A proline in one of the target's loops lay at the heart of this binding site, covered by several nonpolar side chains of an 89-residue minibinder. The target was a protein, or possibly one domain of a protein, encoded in genome segment 11/17 of Photorhabdus luminescens subsp. laumondii TTO1. All structures and outcomes here were computed, and no affinity was measured.

Target sequence: MPGGILRKGSLLIPSGYTDHLYIICCDPVFYPKKTKTCFLAVNISSLKLDIPYDRTCILNCGDHPFIRHPSFVFYGRADIFGSVTVEQHMAAGDIKIHEPCGDSVFDRILSGFDISPHVTLEIRNFYKKYCIN

Starting binder: MKYKIFVEEGATYTLDGDKVKVKFDKDIEMDIDLSDDKNVSVILSRNGKVLVKKNLSKEELMKDGVMFVAVPAKYDGINRSFVVPVKKQ

In silico complex, binder last:
């Protein structure tokens, strides 16, 4: 659905002082553990001098329209979101949709869930069950 | 000399030995206790009211000398992740 929560889609989610880019890793699915429709999304953060980062998947200007500086996929900040709650925040204007991720870049981001040492067990299990099809 | 703490732009922190208090904005604080050998104790608060208390395993978090101390919390109805990188020195 255009403007909806869809695999390869992008969200700007407020966190701390600014909005943060998240890449949607799957279409929404029923998640029995939470008894509701959920999706996995992963944060993209800018590289900053002398600050630790996840080295698994580095993105550069041109990989996504929101990325203006070298950035990394922050697998330790990935989360499983409730679709209804996110849709409510989108309707309220708090969470914004951004341009979808291109296929090549998305495949790089998604494969990093198998590589990064910072992926938590719940996130890895969700990824393997719902995101790799 | 055990840990180096990193905070995002706009955030500040203070140290008392192995205890860290991070302020992410006017009303969000994260208290991180690194003193235990096996666990990191984390309290996330808004205006003094506790939102999350967690114990996290250092063994599970510490990868290549770095751990990302992160707690997702419902904040204004949505999960928001508050993260503090911690490097072992």
């Amino acid at each position: 659905m255009p403007g909806g929560i869809l695999r390869k889609g992008s969200l700007l989610i407020p966190s701390g002082y600014t909005d943060h880019l998240y890449i949607i890793c799957c279409d929404p699915v029923f998640y029995p553990k939470k008894t509701k429709t959920c999706f996995l999304a992963v944060n993209i953060s800018s590289l900053k001098l002398d600050i630790p980062y996840d080295r698994t998947c580095i993105l550069n200007c041109g990989d996504h329209p929101f990325i203006r500086h070298p950035s990394f996929v922050f697998y330790g900040r990935a989360d499983i979101f409730g679709s209804v709650t996110v849709e409510q925040h989108m309707a309220a204007g708090d969470i914004k949709i951004h341009e979808p991720c291109g296929d090549s870049v998305f495949d790089r981001i998604l494969s990093g869930f198998d590589i990064s040492p910072h992926v938590t067990l719940e996130i890895r299990n969700f990824y393997k069950k719902y995101c790799i099809n | 000399m055990k840990y180096k703490i990193f905070v995002e732009e706009g955030a500040t922190y203070t140290l008392d030995g192995d205890k860290v208090k991070v302020k992410f904005d006017k009303d969000i604080e994260m208290d991180i206790d690194l003193s235990d050998d096996k666990n990191v104790s984390v309290i996330l608060s808004r205006n003094g009211k506790v939102l999350v208390k967690k114990n996290l395993s250092k063994e599970e978090l510490m990868k290549d000398g770095v751990m990302f101390v992160a707690v997702p919390a419902k904040y204004d109805g949505i999960n928001r992740s508050f993260v503090v990188p911690v490097k072992k020195q």

That proline, target Pro52, met binder Phe6, Val66, Phe68 and Pro85. Binder Ser81 and Val83 lay against target Arg77, while a binder loop reached target His89. Each variant was made from the running best and compared with it; edits always refer to the binder.

## Variant 1: F68H+A70L+V83S

All three edits fell in strands. Phe68 had rested against target Pro52, Tyr53, Phe74 and His118, Ala70 had grazed target Gly76, and Val83 had contacted target Phe74 and Arg77. The variant ranked worse and was dropped. His68 hydrogen-bonded to the Pro52 backbone but kept only Phe74 as a packing partner, Leu70 reached Arg77, and Ser83 made little contact. Reduced nonpolar coverage probably outweighed the gains.

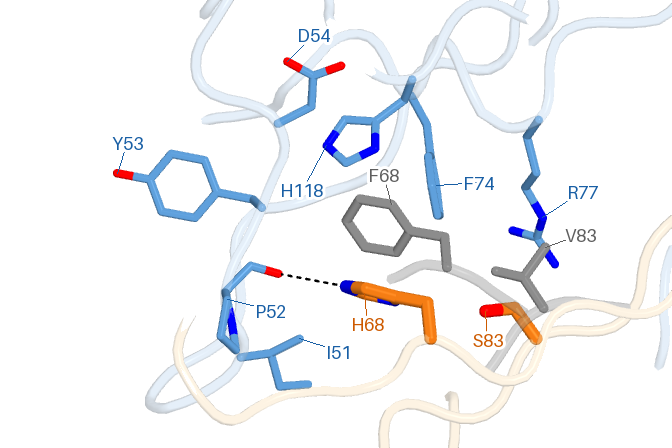
F68H and V83S near target Pro52, Phe74 and Arg77, with old side chains gray, new ones orange and target residues blue. Each close-up shows one of several predicted models, with close polar atoms joined by dashes; the description keeps to bonds found in a majority of the models.

## Variant 2: E60L

Glu60, in a loop, had no persistent target contact. With leucine there, the design was expected to be a weaker binder and was set aside. It adopted a different pose, with Leu60 against target Cys61, suggesting that the added nonpolar surface encouraged a competing arrangement.

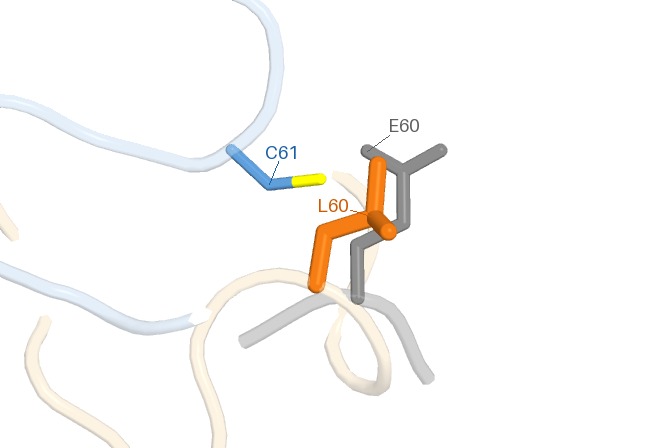
E60L beside target Cys61, with the old binder superimposed on the new pose.

## Variant 3: G77K

The loop residue Gly77 had only brushed target Thr85 and His89. Lysine was predicted to be highly damaging and was not kept. No reliable pose emerged. The loop may have needed glycine's backbone freedom, or lacked room beside the target helix.

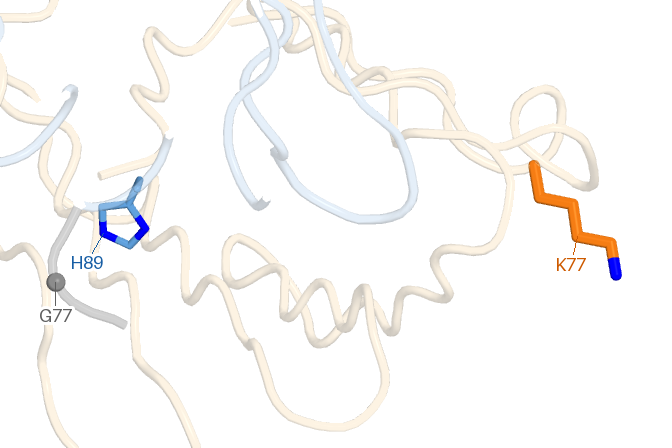
G77K near target His89, with the variant overlaid on the earlier pose.

## Variant 4: F68Y

This edit added a hydroxyl to the ring lying among target Pro52, Tyr53, Phe74 and His118. It was predicted to destabilize the complex severely, and Phe68 stayed. The binder could not be placed with confidence. A snug, largely nonpolar pocket may have offered the hydroxyl neither space nor a partner.

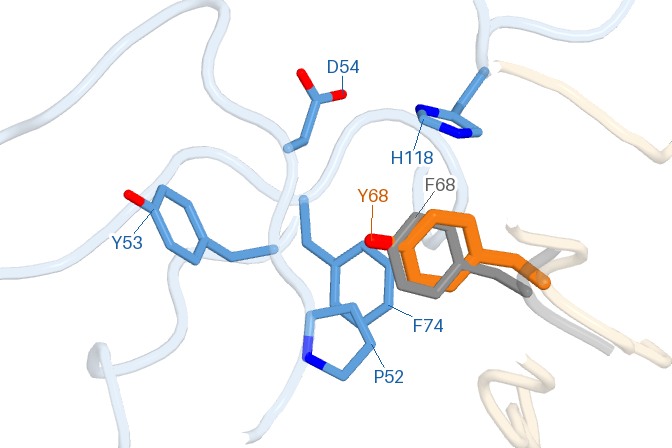
F68Y among target Pro52, Tyr53, Phe74 and His118.

## Variant 5: K63L

Lys63 had extended from a loop to target Pro117 and His118. Its replacement ranked far worse, leaving the starting design as the running best. The pose became uncertain, perhaps because branched leucine could not mimic a flexible chain with a solvent-friendly tip.

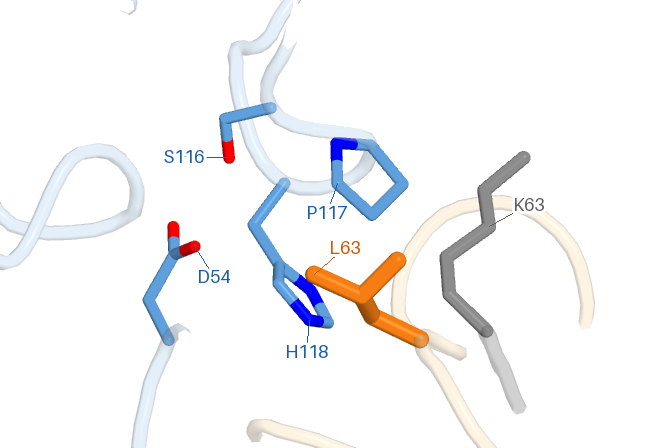
K63L near target Pro117 and His118, with the variant overlaid on the earlier pose.

## Variant 6: E29T+P72I+K88R

Of these strand residues, only Pro72 had approached the target, lightly touching its Asp79. The combination was predicted to be beneficial and became the running best. Ile72 settled against Asp79, while Thr29 and Arg88 made no lasting contact. Binder Arg80 also reached target Ser15, and binder Ser81 gained a hydrogen bond to target Arg77. Replacing proline may have regularized the strand, although no edit was tested alone.

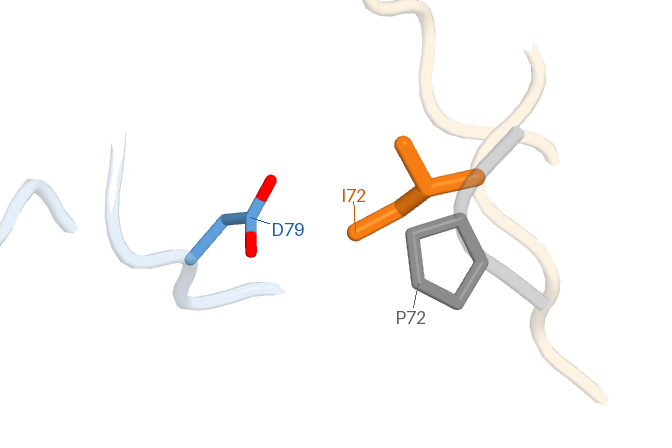
P72I beside target Asp79.

## Variant 7: V66H+F68I+G77Q

Val66 and Phe68 had shared target Pro52, and the backbone of Gly77 now hydrogen-bonded to target His89. The variant was expected to be a much weaker binder and was discarded. With no dependable pose, the cause remained unresolved, though it had both altered the nonpolar cover over Pro52 and removed the loop glycine.

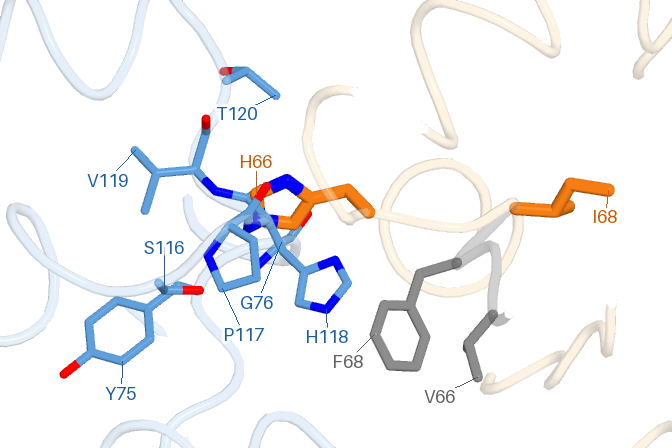
F68I and V66H near target Gly76, Pro117 and His118, with the variant overlaid on the earlier pose.

## Variant 8: D25Q+I72Y+S81K

Asp25 had contacted target Gly16 and Tyr17, Ile72 had met target Asp79, and Ser81 had hydrogen-bonded to target Ser15 and Arg77. These edits were predicted to be strongly deleterious and were not retained. No convincing complex formed in the model. Lysine at position 81 would have put a long, positive side chain beside Arg77, and Tyr72 may have added crowding.

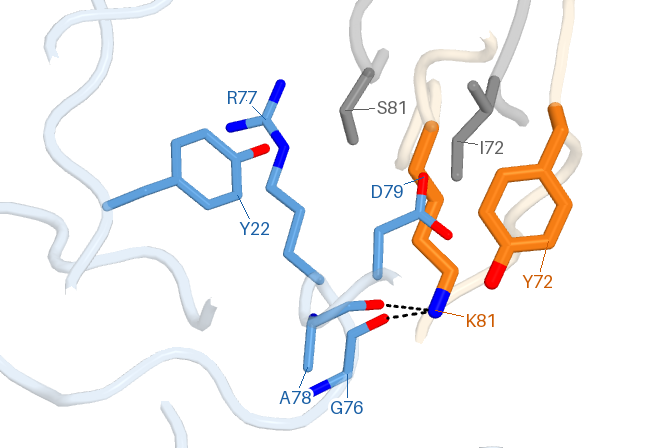
S81K and I72Y near target Tyr22, Arg77 and Asp79.

## Variant 9: P85T

Pro85, in the last strand, had leaned on target Pro52. Threonine ranked far worse here and was rejected. Thr85 kept that contact, but binder Phe68 lost Pro52, and binder Arg80 and Ser81 lost their packing with target Ser15 and Arg77, respectively. The cost apparently came from loosening elsewhere in the interface.

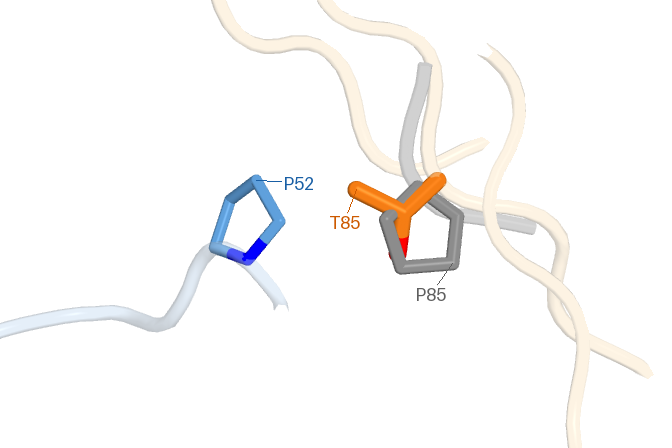
P85T beside target Pro52.

## Variant 10: F6Y+E8S+V83F

Phe6 had covered target Ile51 and Pro52, Glu8 had formed a salt bridge with target Arg77, and Val83 had sat against target Phe74 and Arg77. The set was predicted to destabilize the complex greatly, so the running best stood. Its pose was unreliable. The added hydroxyl, the lost charge pair or the bulk at position 83 could each have contributed.

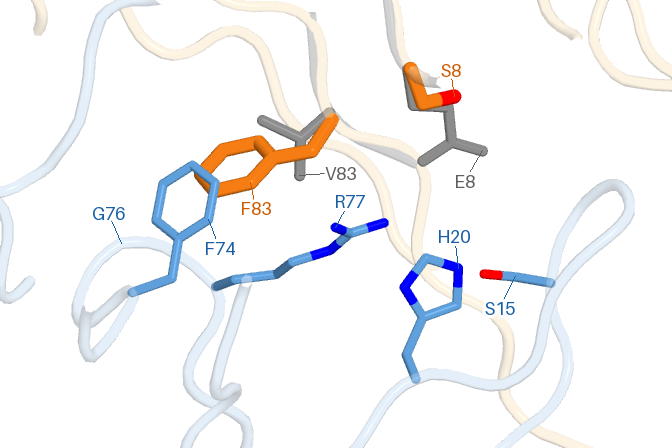
V83F and E8S near target Ser15, Phe74 and Arg77, with the variant overlaid on the earlier pose.

## Variant 11: M62D+Y75D+P85T

In the loops, Met62 had no regular partner and Tyr75 had skimmed target Gly16; Pro85 still met target Pro52. Together the edits were predicted to be advantageous and were carried forward. Neither aspartate held a steady contact, Thr85 remained on Pro52, and binder Ser81 lost its backbone hydrogen bond to target Ser15. The contacts did not explain the gain, but the aspartates evidently changed the context for P85T, which had fared badly alone.

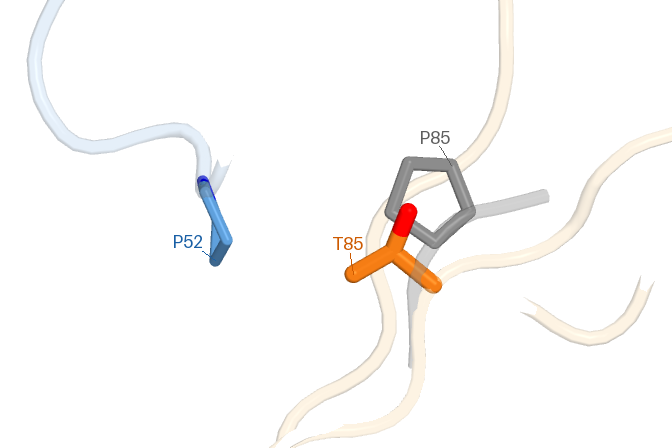
P85T next to target Pro52.

## Variant 12: E60L

Glu60 still lacked a steady partner, though its loop now carried Asp62. This time leucine was predicted to stabilize the complex, and it joined the running best. Leu60 lay against target Pro117, and binder Asn79 gained a hydrogen bond to the backbone of target Ile80. Proline's ring offers leucine a suitable nonpolar surface, and the edits adopted since variant 2 may have held the binder where it could use that surface.

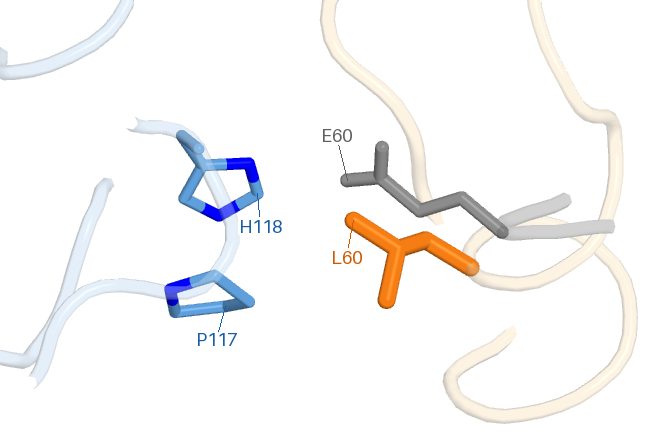
E60L near target Pro117 and His118.

## Variant 13: N79V

Asn79, in the last strand, had hydrogen-bonded to target Asp79 and the Ile80 backbone while touching target Phe81. The valine variant ranked worse and was not adopted. Val79 contacted target His89 and Ile95, but binder Ile78 lost both, and binder Asp76 lost its backbone hydrogen bond to His89. Valine seemed to give up polar bonds merely to take over a neighbor's contacts, a cost that small gains elsewhere did not offset.

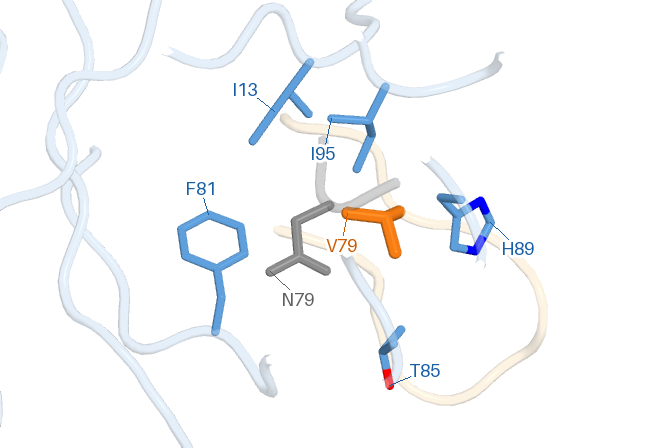
N79V near target Phe81, His89 and Ile95, with the old binder superimposed on the new pose.

## Variant 14: I72D+D76E+N79A

Ile72 and Asn79 had both engaged target Asp79, and the backbone of Asp76 had bonded to target His89. A much weaker binder was expected from this variant, which was abandoned. The pose shifted, Glu76 had no stable contact, and Ala79 touched target Asp94. Asp72 sat close to target Asp79, making repulsion between like charges a plausible part of the loss.

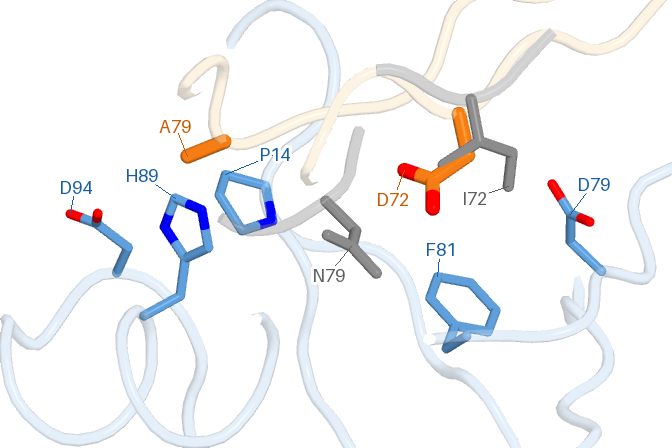
N79A and I72D near target Asp79, His89 and Asp94, with the old binder superimposed on the new pose.

## Variant 15: D18N+A70S+N79V

Asp18 had no consistent target contact, Ala70 had only grazed target Gly76, and Asn79 retained its bonds to target Asp79 and Ile80. This combination ranked better and became the running best. In a shifted pose, Ser70 met target Arg77, and Val79 nestled among target Pro14, His89, Asp94 and Ile95; Asn18 stayed off the interface. Binder Leu60 moved from target Pro117 to His118 and Thr120, while binder Asp62 reached Pro117. The accompanying edits may have allowed a fuller seat for valine than it found alone.

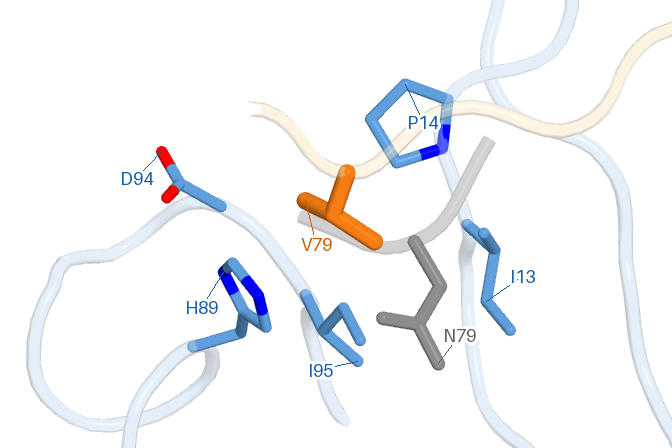
N79V among target Pro14, His89, Asp94 and Ile95, with the old binder superimposed on the new pose.

## Variant 16: F68I+I78Y+V83E

Phe68 had occupied its pocket beside target Pro52, Ile78 had lightly touched target His89, and Val83 had adjoined target Phe74 and Arg77. The edits were predicted to be very damaging and were left behind. No trustworthy pose was found. Losing the ring and placing a charge against Phe74 probably disrupted the nonpolar center, despite the nearby arginine.

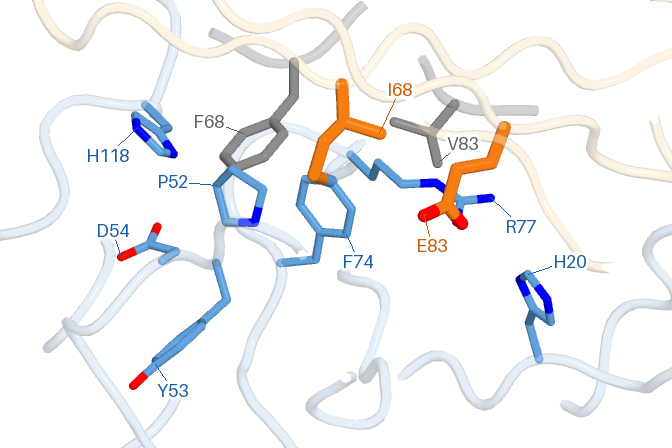
F68I and V83E near target Pro52, Phe74 and Arg77.

## Variant 17: S70D+S81Y+F82Q

Ser70 had contacted target Arg77, and Phe82 had just reached it. Ser81 had hydrogen-bonded to target Tyr22 and Arg77 and paired backbone to backbone with target Pro14. The variant was predicted to be markedly deleterious and was not kept. As the pose shifted, Asp70 formed a salt bridge with Arg77, but Tyr81 retained only a backbone bond to it, and Gln82 brushed target Gly16 and Tyr17. Binder Asp62 also lost target Pro117 and His118. The new charge pair apparently could not repay these losses.

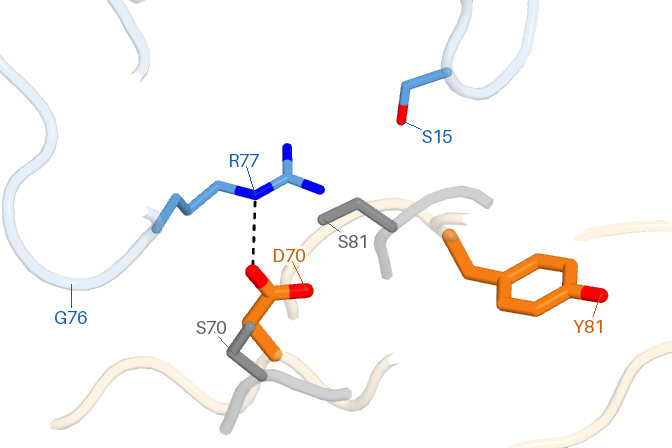
S81Y and S70D near target Ser15, Gly76 and Arg77, with the old binder superimposed on the new pose.

## What the target wanted

Variant 15 was the best design overall, ranking far better than the start with a confidently predicted interface. It carried D18N+E29T+E60L+M62D+A70S+P72I+Y75D+N79V+P85T+K88R.

Final binder: MKYKIFVEEGATYTLDGNKVKVKFDKDITMDIDLSDDKNVSVILSRNGKVLVKKNLSKELLDKDGVMFVSVIAKDDGIVRSFVVTVKRQ

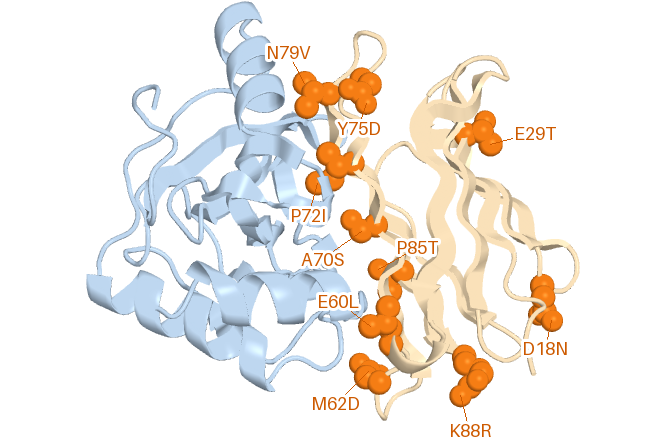
The final complex, with the target pale blue, the binder pale orange and side chains that differ from the start as orange spheres.

The predictions favored nonpolar cover over target Pro52 and Phe74, supplied by binder Phe6, Val66, Phe68 and Val83. Position 68 was the clearest case, since even tyrosine alone was predicted to be highly damaging. Beside target Arg77, they favored small polar residues, with Ser70 in contact and Ser81 providing hydrogen bonds.

At one edge, the preferred design set binder Ile72 against target Tyr22, Asp79 and Phe81, paired binder Lys74 with Asp79, and seated binder Val79 between target Pro14 and Ile95. At the other, binder Leu60 and Asp62 engaged the target loop around His118. Leu60, Val79 and Thr85 depended on context, as each had also appeared alone in a variant that ranked lower.

The predictions argued against replacing binder Gly77 with a long side chain or Lys63 with leucine. Less certainly, because these edits came in groups, they disfavored bulk at position 81, polar or large residues at 83, and a negative charge at 72 facing target Asp79.